Scientist: How does a small helical binder cover a surface where charged side chains lie among hydrophobic ones and exposed loop backbone? That is the problem posed by UPF0311 protein OA79_00725, from Oceanospirillaceae.

The target sequence is: MIQAPELKYFATLKVEIDAPQEVGVSIHGERRVIPITGGLVQGNGWQGKVLHGGADYQLILTPRLTHLDARYSIELENGELIYIHNKAIRVASADVTQKIKAGIAVDPELIYFRCHPVFETSSPAMQWITERVFVGTGVRRPDLVELQIFEVL

The starting minibinder, 69 residues long, is: GGLSEGLYEFLKFLYREKLDYLENLDTDGDNEEAHRAYRDVRAISIAIRRLVREHYPERSLLADVYAEN

Colleague: Each round compares a variant with the template, the best design so far. All structures and outcomes here are model predictions, untested by experiment.

Scientist: What does R49K do in the binder's second helix?

Colleague: It ranks worse. Arginine forms a salt bridge with target E16 and hydrogen bonds to target T37 and the backbone of I17 and D143. Lysine may be unable to span that network here, but the variant cannot be placed reliably.

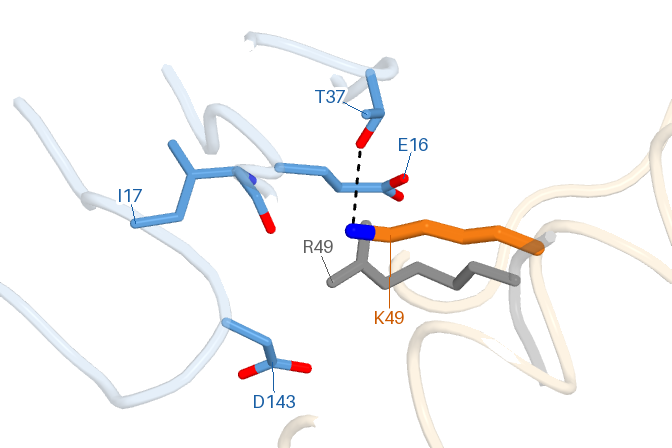
R49K near target E16, I17, T37 and D143, with the old side chain gray, the new one orange and target residues blue. These views use one predicted model apiece and draw its polar contacts as dashes; the description keeps to bonds found in a majority of the models.

Scientist: And L19I/Y66L, in the first and third helices?

Colleague: That ranks far better and becomes the template. I19 grazes target P142 and D143, while L66 keeps tyrosine's contact with target K14 but loses L144. Binder L22 and E23 now meet target P142, and binder T27 hydrogen bonds to the target's A105 backbone, though binder D30 loses its salt bridge to target K99. Neither replacement can take sole credit.

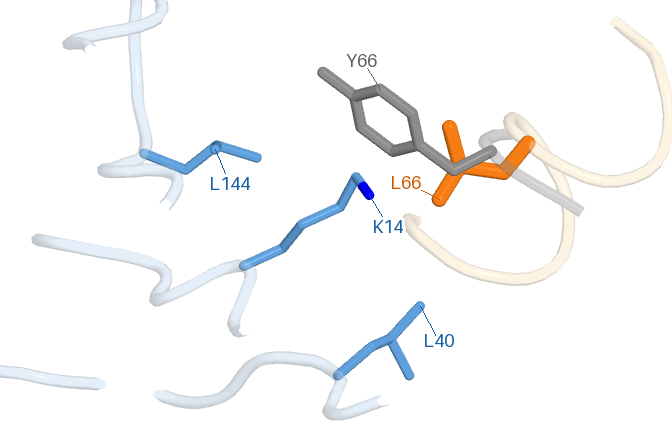
Y66L with target K14, L40 and L144.

Scientist: What about T27F, in the loop after the first helix?

Colleague: It ranks far worse. Phenylalanine rests against target I104 and A105, but lacks the hydroxyl for threonine's hydrogen bond to the A105 backbone. Added hydrophobic surface apparently cannot make up for that bond.

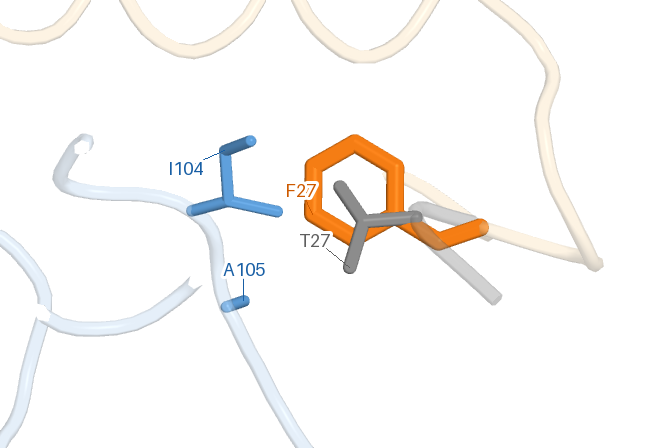
T27F beside target I104 and A105.

Scientist: How does S45V fare in the second helix?

Colleague: It ranks better and is carried forward. Serine only brushes target D143 in this template, whereas valine packs against it, probably filling the space more fully. Even an acidic residue offers carbon atoms to pack against.

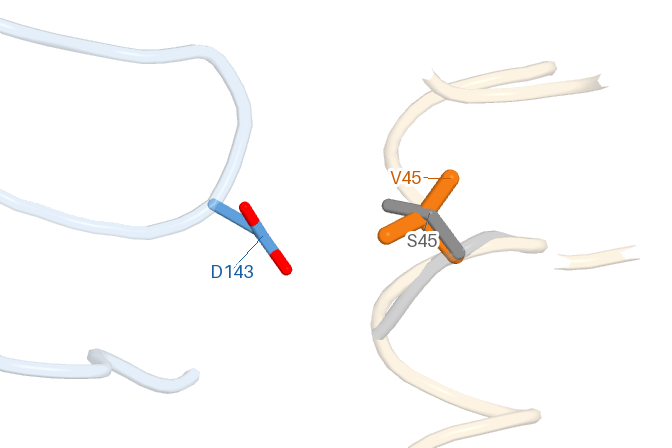
S45V beside target D143.

Scientist: And D28S, back in the loop?

Colleague: The ranking is about level, so D28 stays. A glancing contact with target K99 becomes a hydrogen bond from the binder's backbone, without evident benefit.

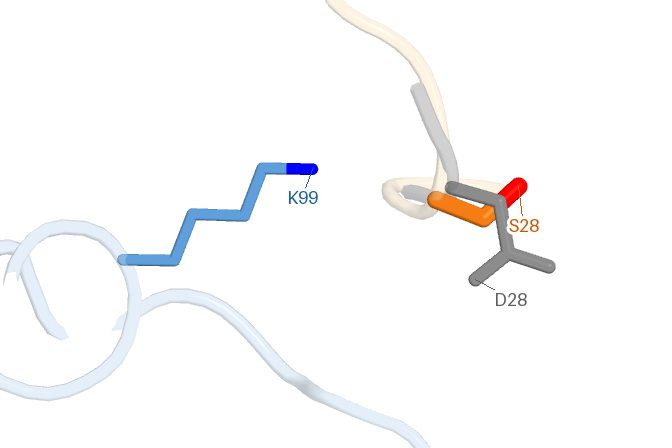
D28S near target K99.

Scientist: What happens with I46F/R49K/L51I, all in the second helix?

Colleague: This ranks better, and all three enter the template. I46 lay against target D18; the larger F46 also covers A19 and D143. K49 keeps the salt bridges to target E16 and D143 but loses arginine's bond to the I17 backbone. Binder position 51 stays off the interface. Since R49K alone ranks worse on the starting design, the ring may supply the gain, but nothing here isolates it.

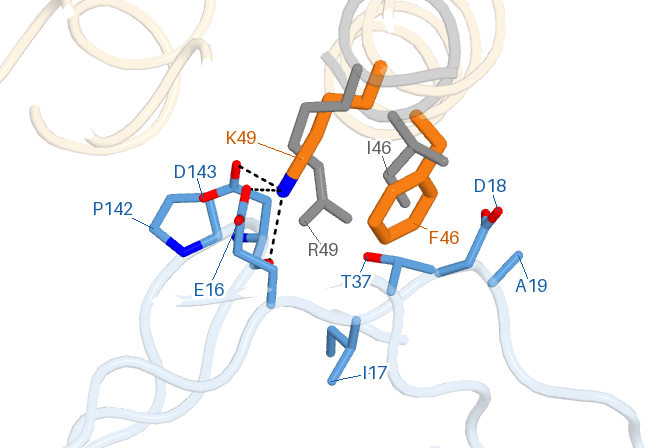
R49K and I46F with target E16, I17, D18, A19, T37, P142 and D143.

Scientist: What about E23W/R39K/K49Q, across the first two helices?

Colleague: It ranks far worse. Neutral Q49 still hydrogen bonds to target D143 but forfeits both salt bridges. W23 meets target R141 instead of P142, and K39 preserves the contact with target I104. Lost charge pairing is a plausible cause, though tryptophan may contribute.

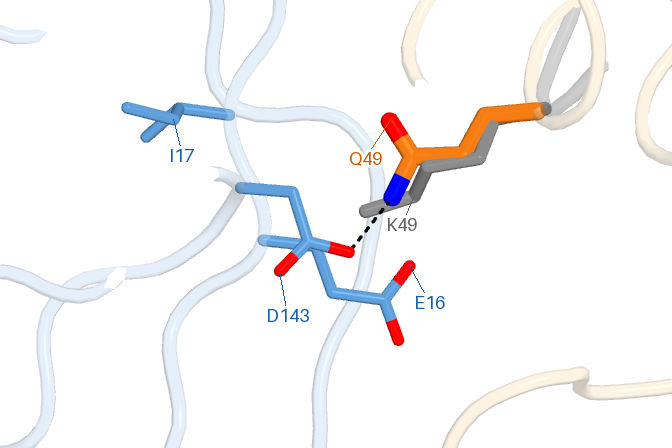
K49Q with target E16, I17 and D143.

Scientist: And F46G on its own?

Colleague: Glycine ranks worse. With no side chain, it gives up the packing against target D18, A19 and D143, which suggests that the ring's coverage matters. Glycine also tends to destabilize helices.

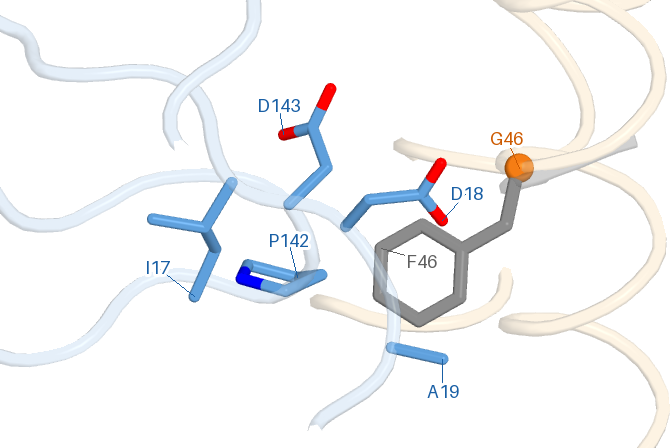
F46G with target I17, D18, A19, P142 and D143.

Scientist: How does E23I/F46Y compare?

Colleague: The pair ranks worse. Tyrosine covers the same target residues as phenylalanine, while I23 hardly reaches target P142, where glutamate packed. Either that loosening or the cost of accommodating a hydroxyl could be responsible.

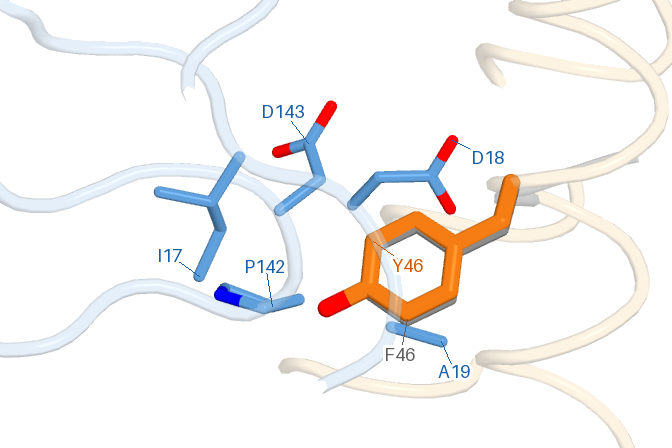
F46Y with target I17, D18, A19, P142 and D143.

Scientist: What of F46N/L62K, in the second and third helices?

Colleague: It ranks far worse, and its position on the target is uncertain. In the template, L62 nestles among target K14, E16, L40 and L144. Putting a charge against those leucines while removing the binder's F46 ring probably disrupts two packing patches.

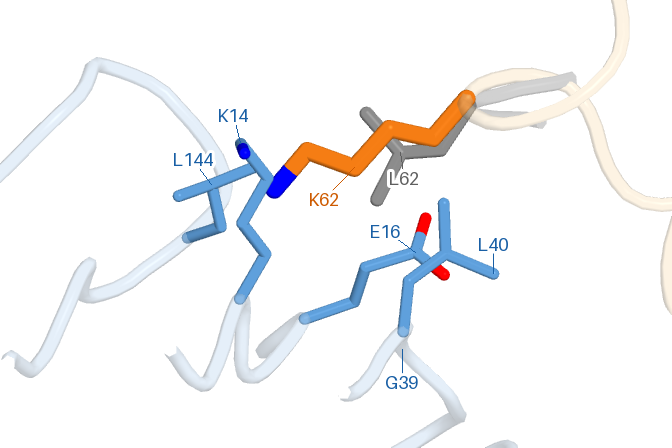
L62K, with the variant laid onto the earlier design's pose, near target K14, E16, G39, L40 and L144.

Scientist: And R53D, late in the second helix?

Colleague: It ranks about the same, so the template stands. Arginine's salt bridge to target D18 goes, and aspartate only skims target T37. That bridge seems dispensable, perhaps because binder R50 also pairs with D18.

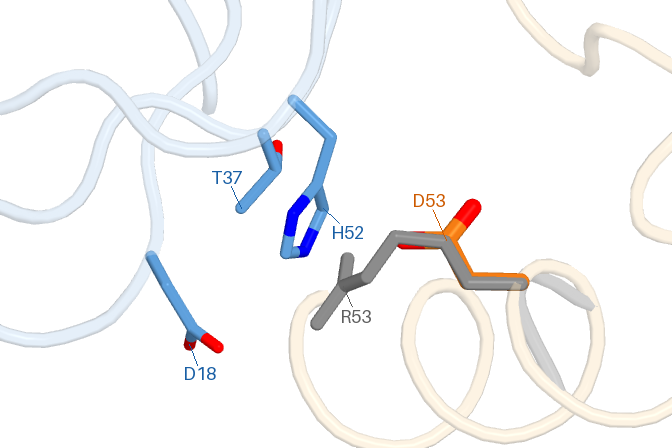
R53D with target D18, T37 and H52.

Scientist: What does T27M/Y38L do, in the loop and second helix?

Colleague: That variant ranks far worse. M27 loses threonine's packing with target I104 and its bond to the A105 backbone. Y38 spanned target G103, I104 and A105, but the smaller leucine retains only I104. Both changes plausibly loosen the hold on this target loop.

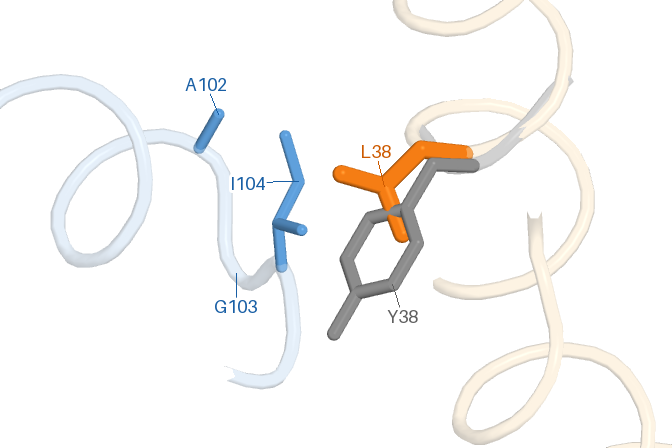
Y38L, with the old binder laid onto the new pose, near target A102, G103 and I104.

Scientist: And R42T/R50K/L66F, in the second and third helices?

Colleague: Together they rank far worse. Short T42 loses arginine's hydrogen bond to the target's P142 backbone, K50 drops the salt bridge to target D18 despite keeping the charge, and F66 scarcely meets target K14. Any of these losses could matter.

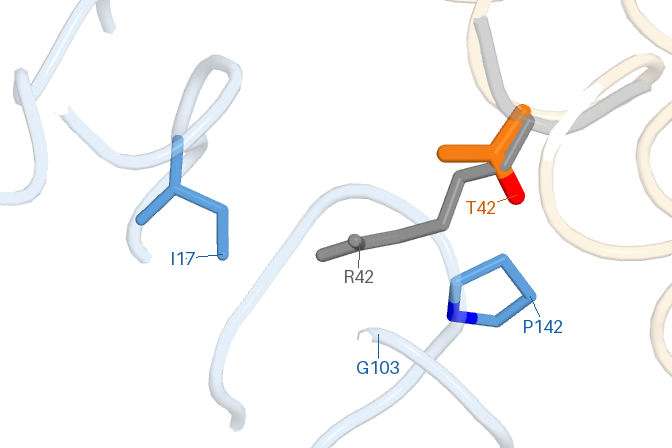
R42T with target I17, G103 and P142.

Scientist: What about R53S?

Colleague: The ranking hardly moves, and R53 stays. Serine gives up the contacts with target D18 and T37, again suggesting that this position contributes little.

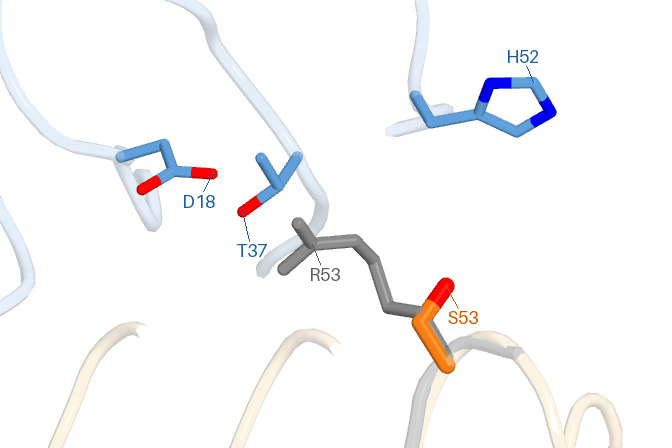
R53S with target D18, T37 and H52.

Scientist: How does E23M/R42Y fare?

Colleague: It ranks far worse, and the contacts do not readily explain why. M23 still lies against target P142. Y42 keeps the bond to that residue's backbone, adds packing there and at target G103, and hydrogen bonds to target R140. Binder G29 does lose its backbone bond to target K99.

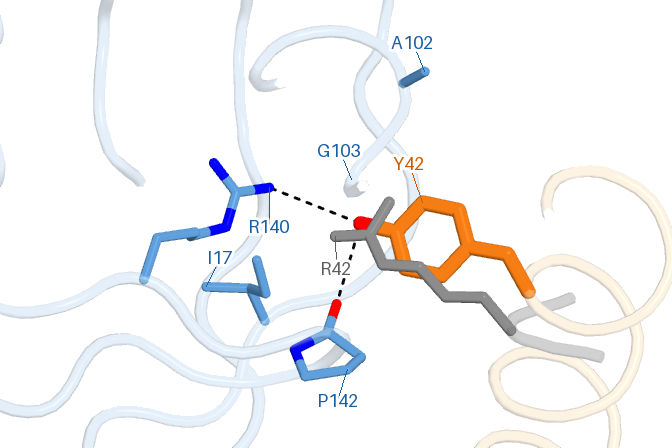
R42Y with target I17, A102, G103, R140 and P142.

Scientist: And R42T/F46N/K49R, along the second helix?

Colleague: This set ranks far worse. T42 loses the bond to the target's P142 backbone, and N46 hydrogen bonds to target D18 but leaves A19 and D143. R49 bonds to target T37 and the I17 backbone, yet keeps only the D143 salt bridge. The new hydrogen bonds seem not to repay those losses.

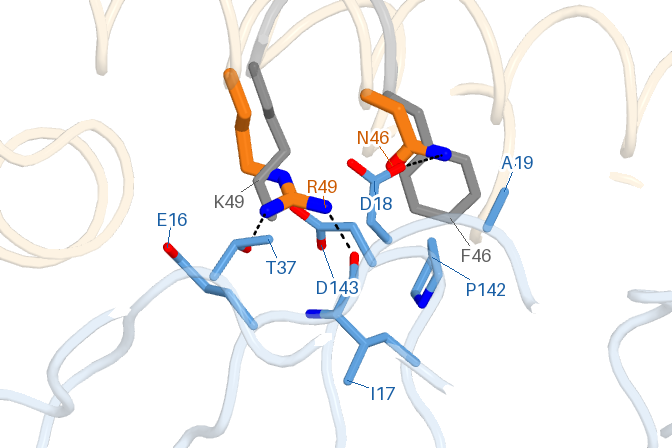
K49R and F46N with target E16, I17, D18, A19, T37, P142 and D143.

Scientist: What does Y15F do in the first helix?

Colleague: It ranks roughly level, and Y15 stays. Removing the hydroxyl costs a hydrogen bond and most of the contact with target D143, so these appear optional.

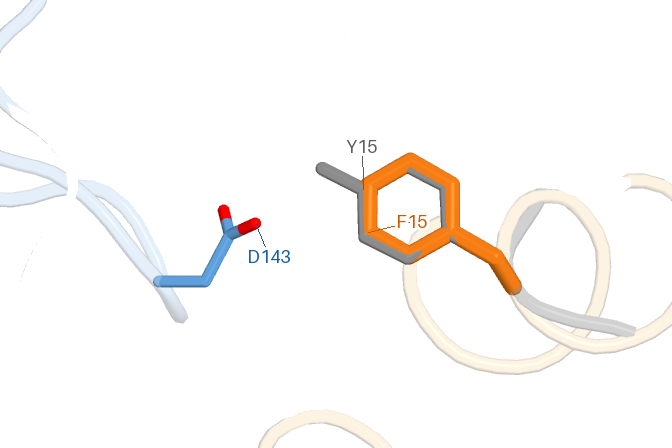
Y15F beside target D143.

Scientist: And S4N/I19L, in the same helix?

Colleague: The ranking is essentially unchanged, and the template is kept. Position 4 makes no lasting target contact either way, and L19 leans on target P142 instead of D143. This hints that Y66L drove the earlier paired gain, though the background now differs.

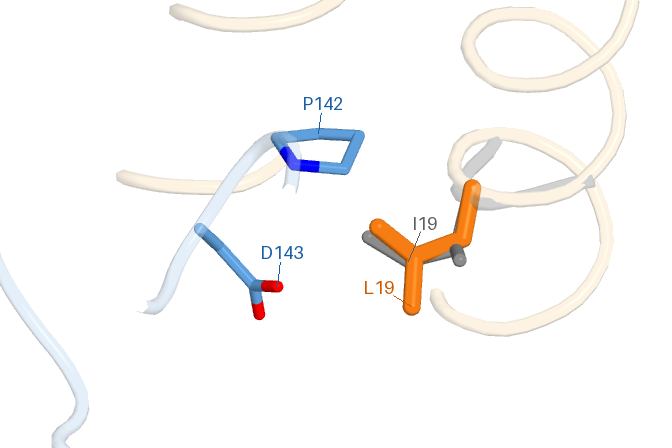
I19L with target P142 and D143.

Scientist: Which design comes out best overall?

Colleague: The one carrying L19I/S45V/I46F/R49K/L51I/Y66L. It ranks far better than the start, and its interface is predicted with confidence.

Its sequence is: GGLSEGLYEFLKFLYREKIDYLENLDTDGDNEEAHRAYRDVRAIVFAIKRIVREHYPERSLLADVLAEN

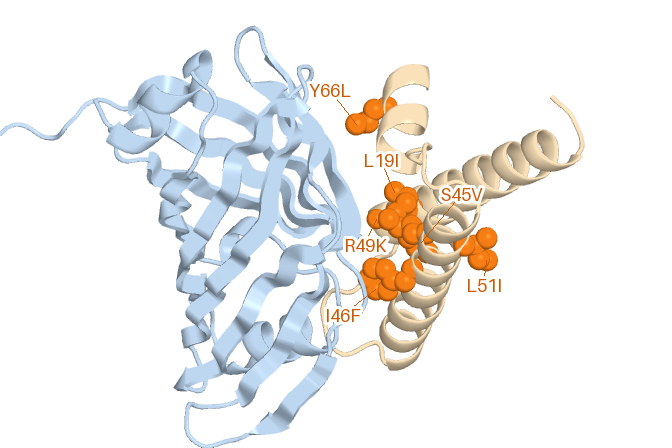
The final complex, with the target pale blue, the binder pale orange and side chains that differ from the start as orange spheres.

Scientist: So what does this target want from a binder?

Colleague: The predictions favor a second helix that combines nonpolar packing with positive charge: V45 against target D143, F46 across target D18, A19 and D143, and K49 and R50 paired with the target's acids. At position 49, context matters, since arginine ranks better in the starting design.

For the target loop around I104, they favor a small hydrogen bond donor at binder position 27. Evidence from combined replacements also supports the broad ring of Y38, the long reach of R42, glutamate at 23, and leucines at 62 and 66 against the target's strands. Binder positions 15, 19, 28 and 53 tolerate the changes tried.

The predictions argue against bulky hydrophobic residues at 27 and small side chains at 46, and, less directly, against neutralizing 49 or charging 62.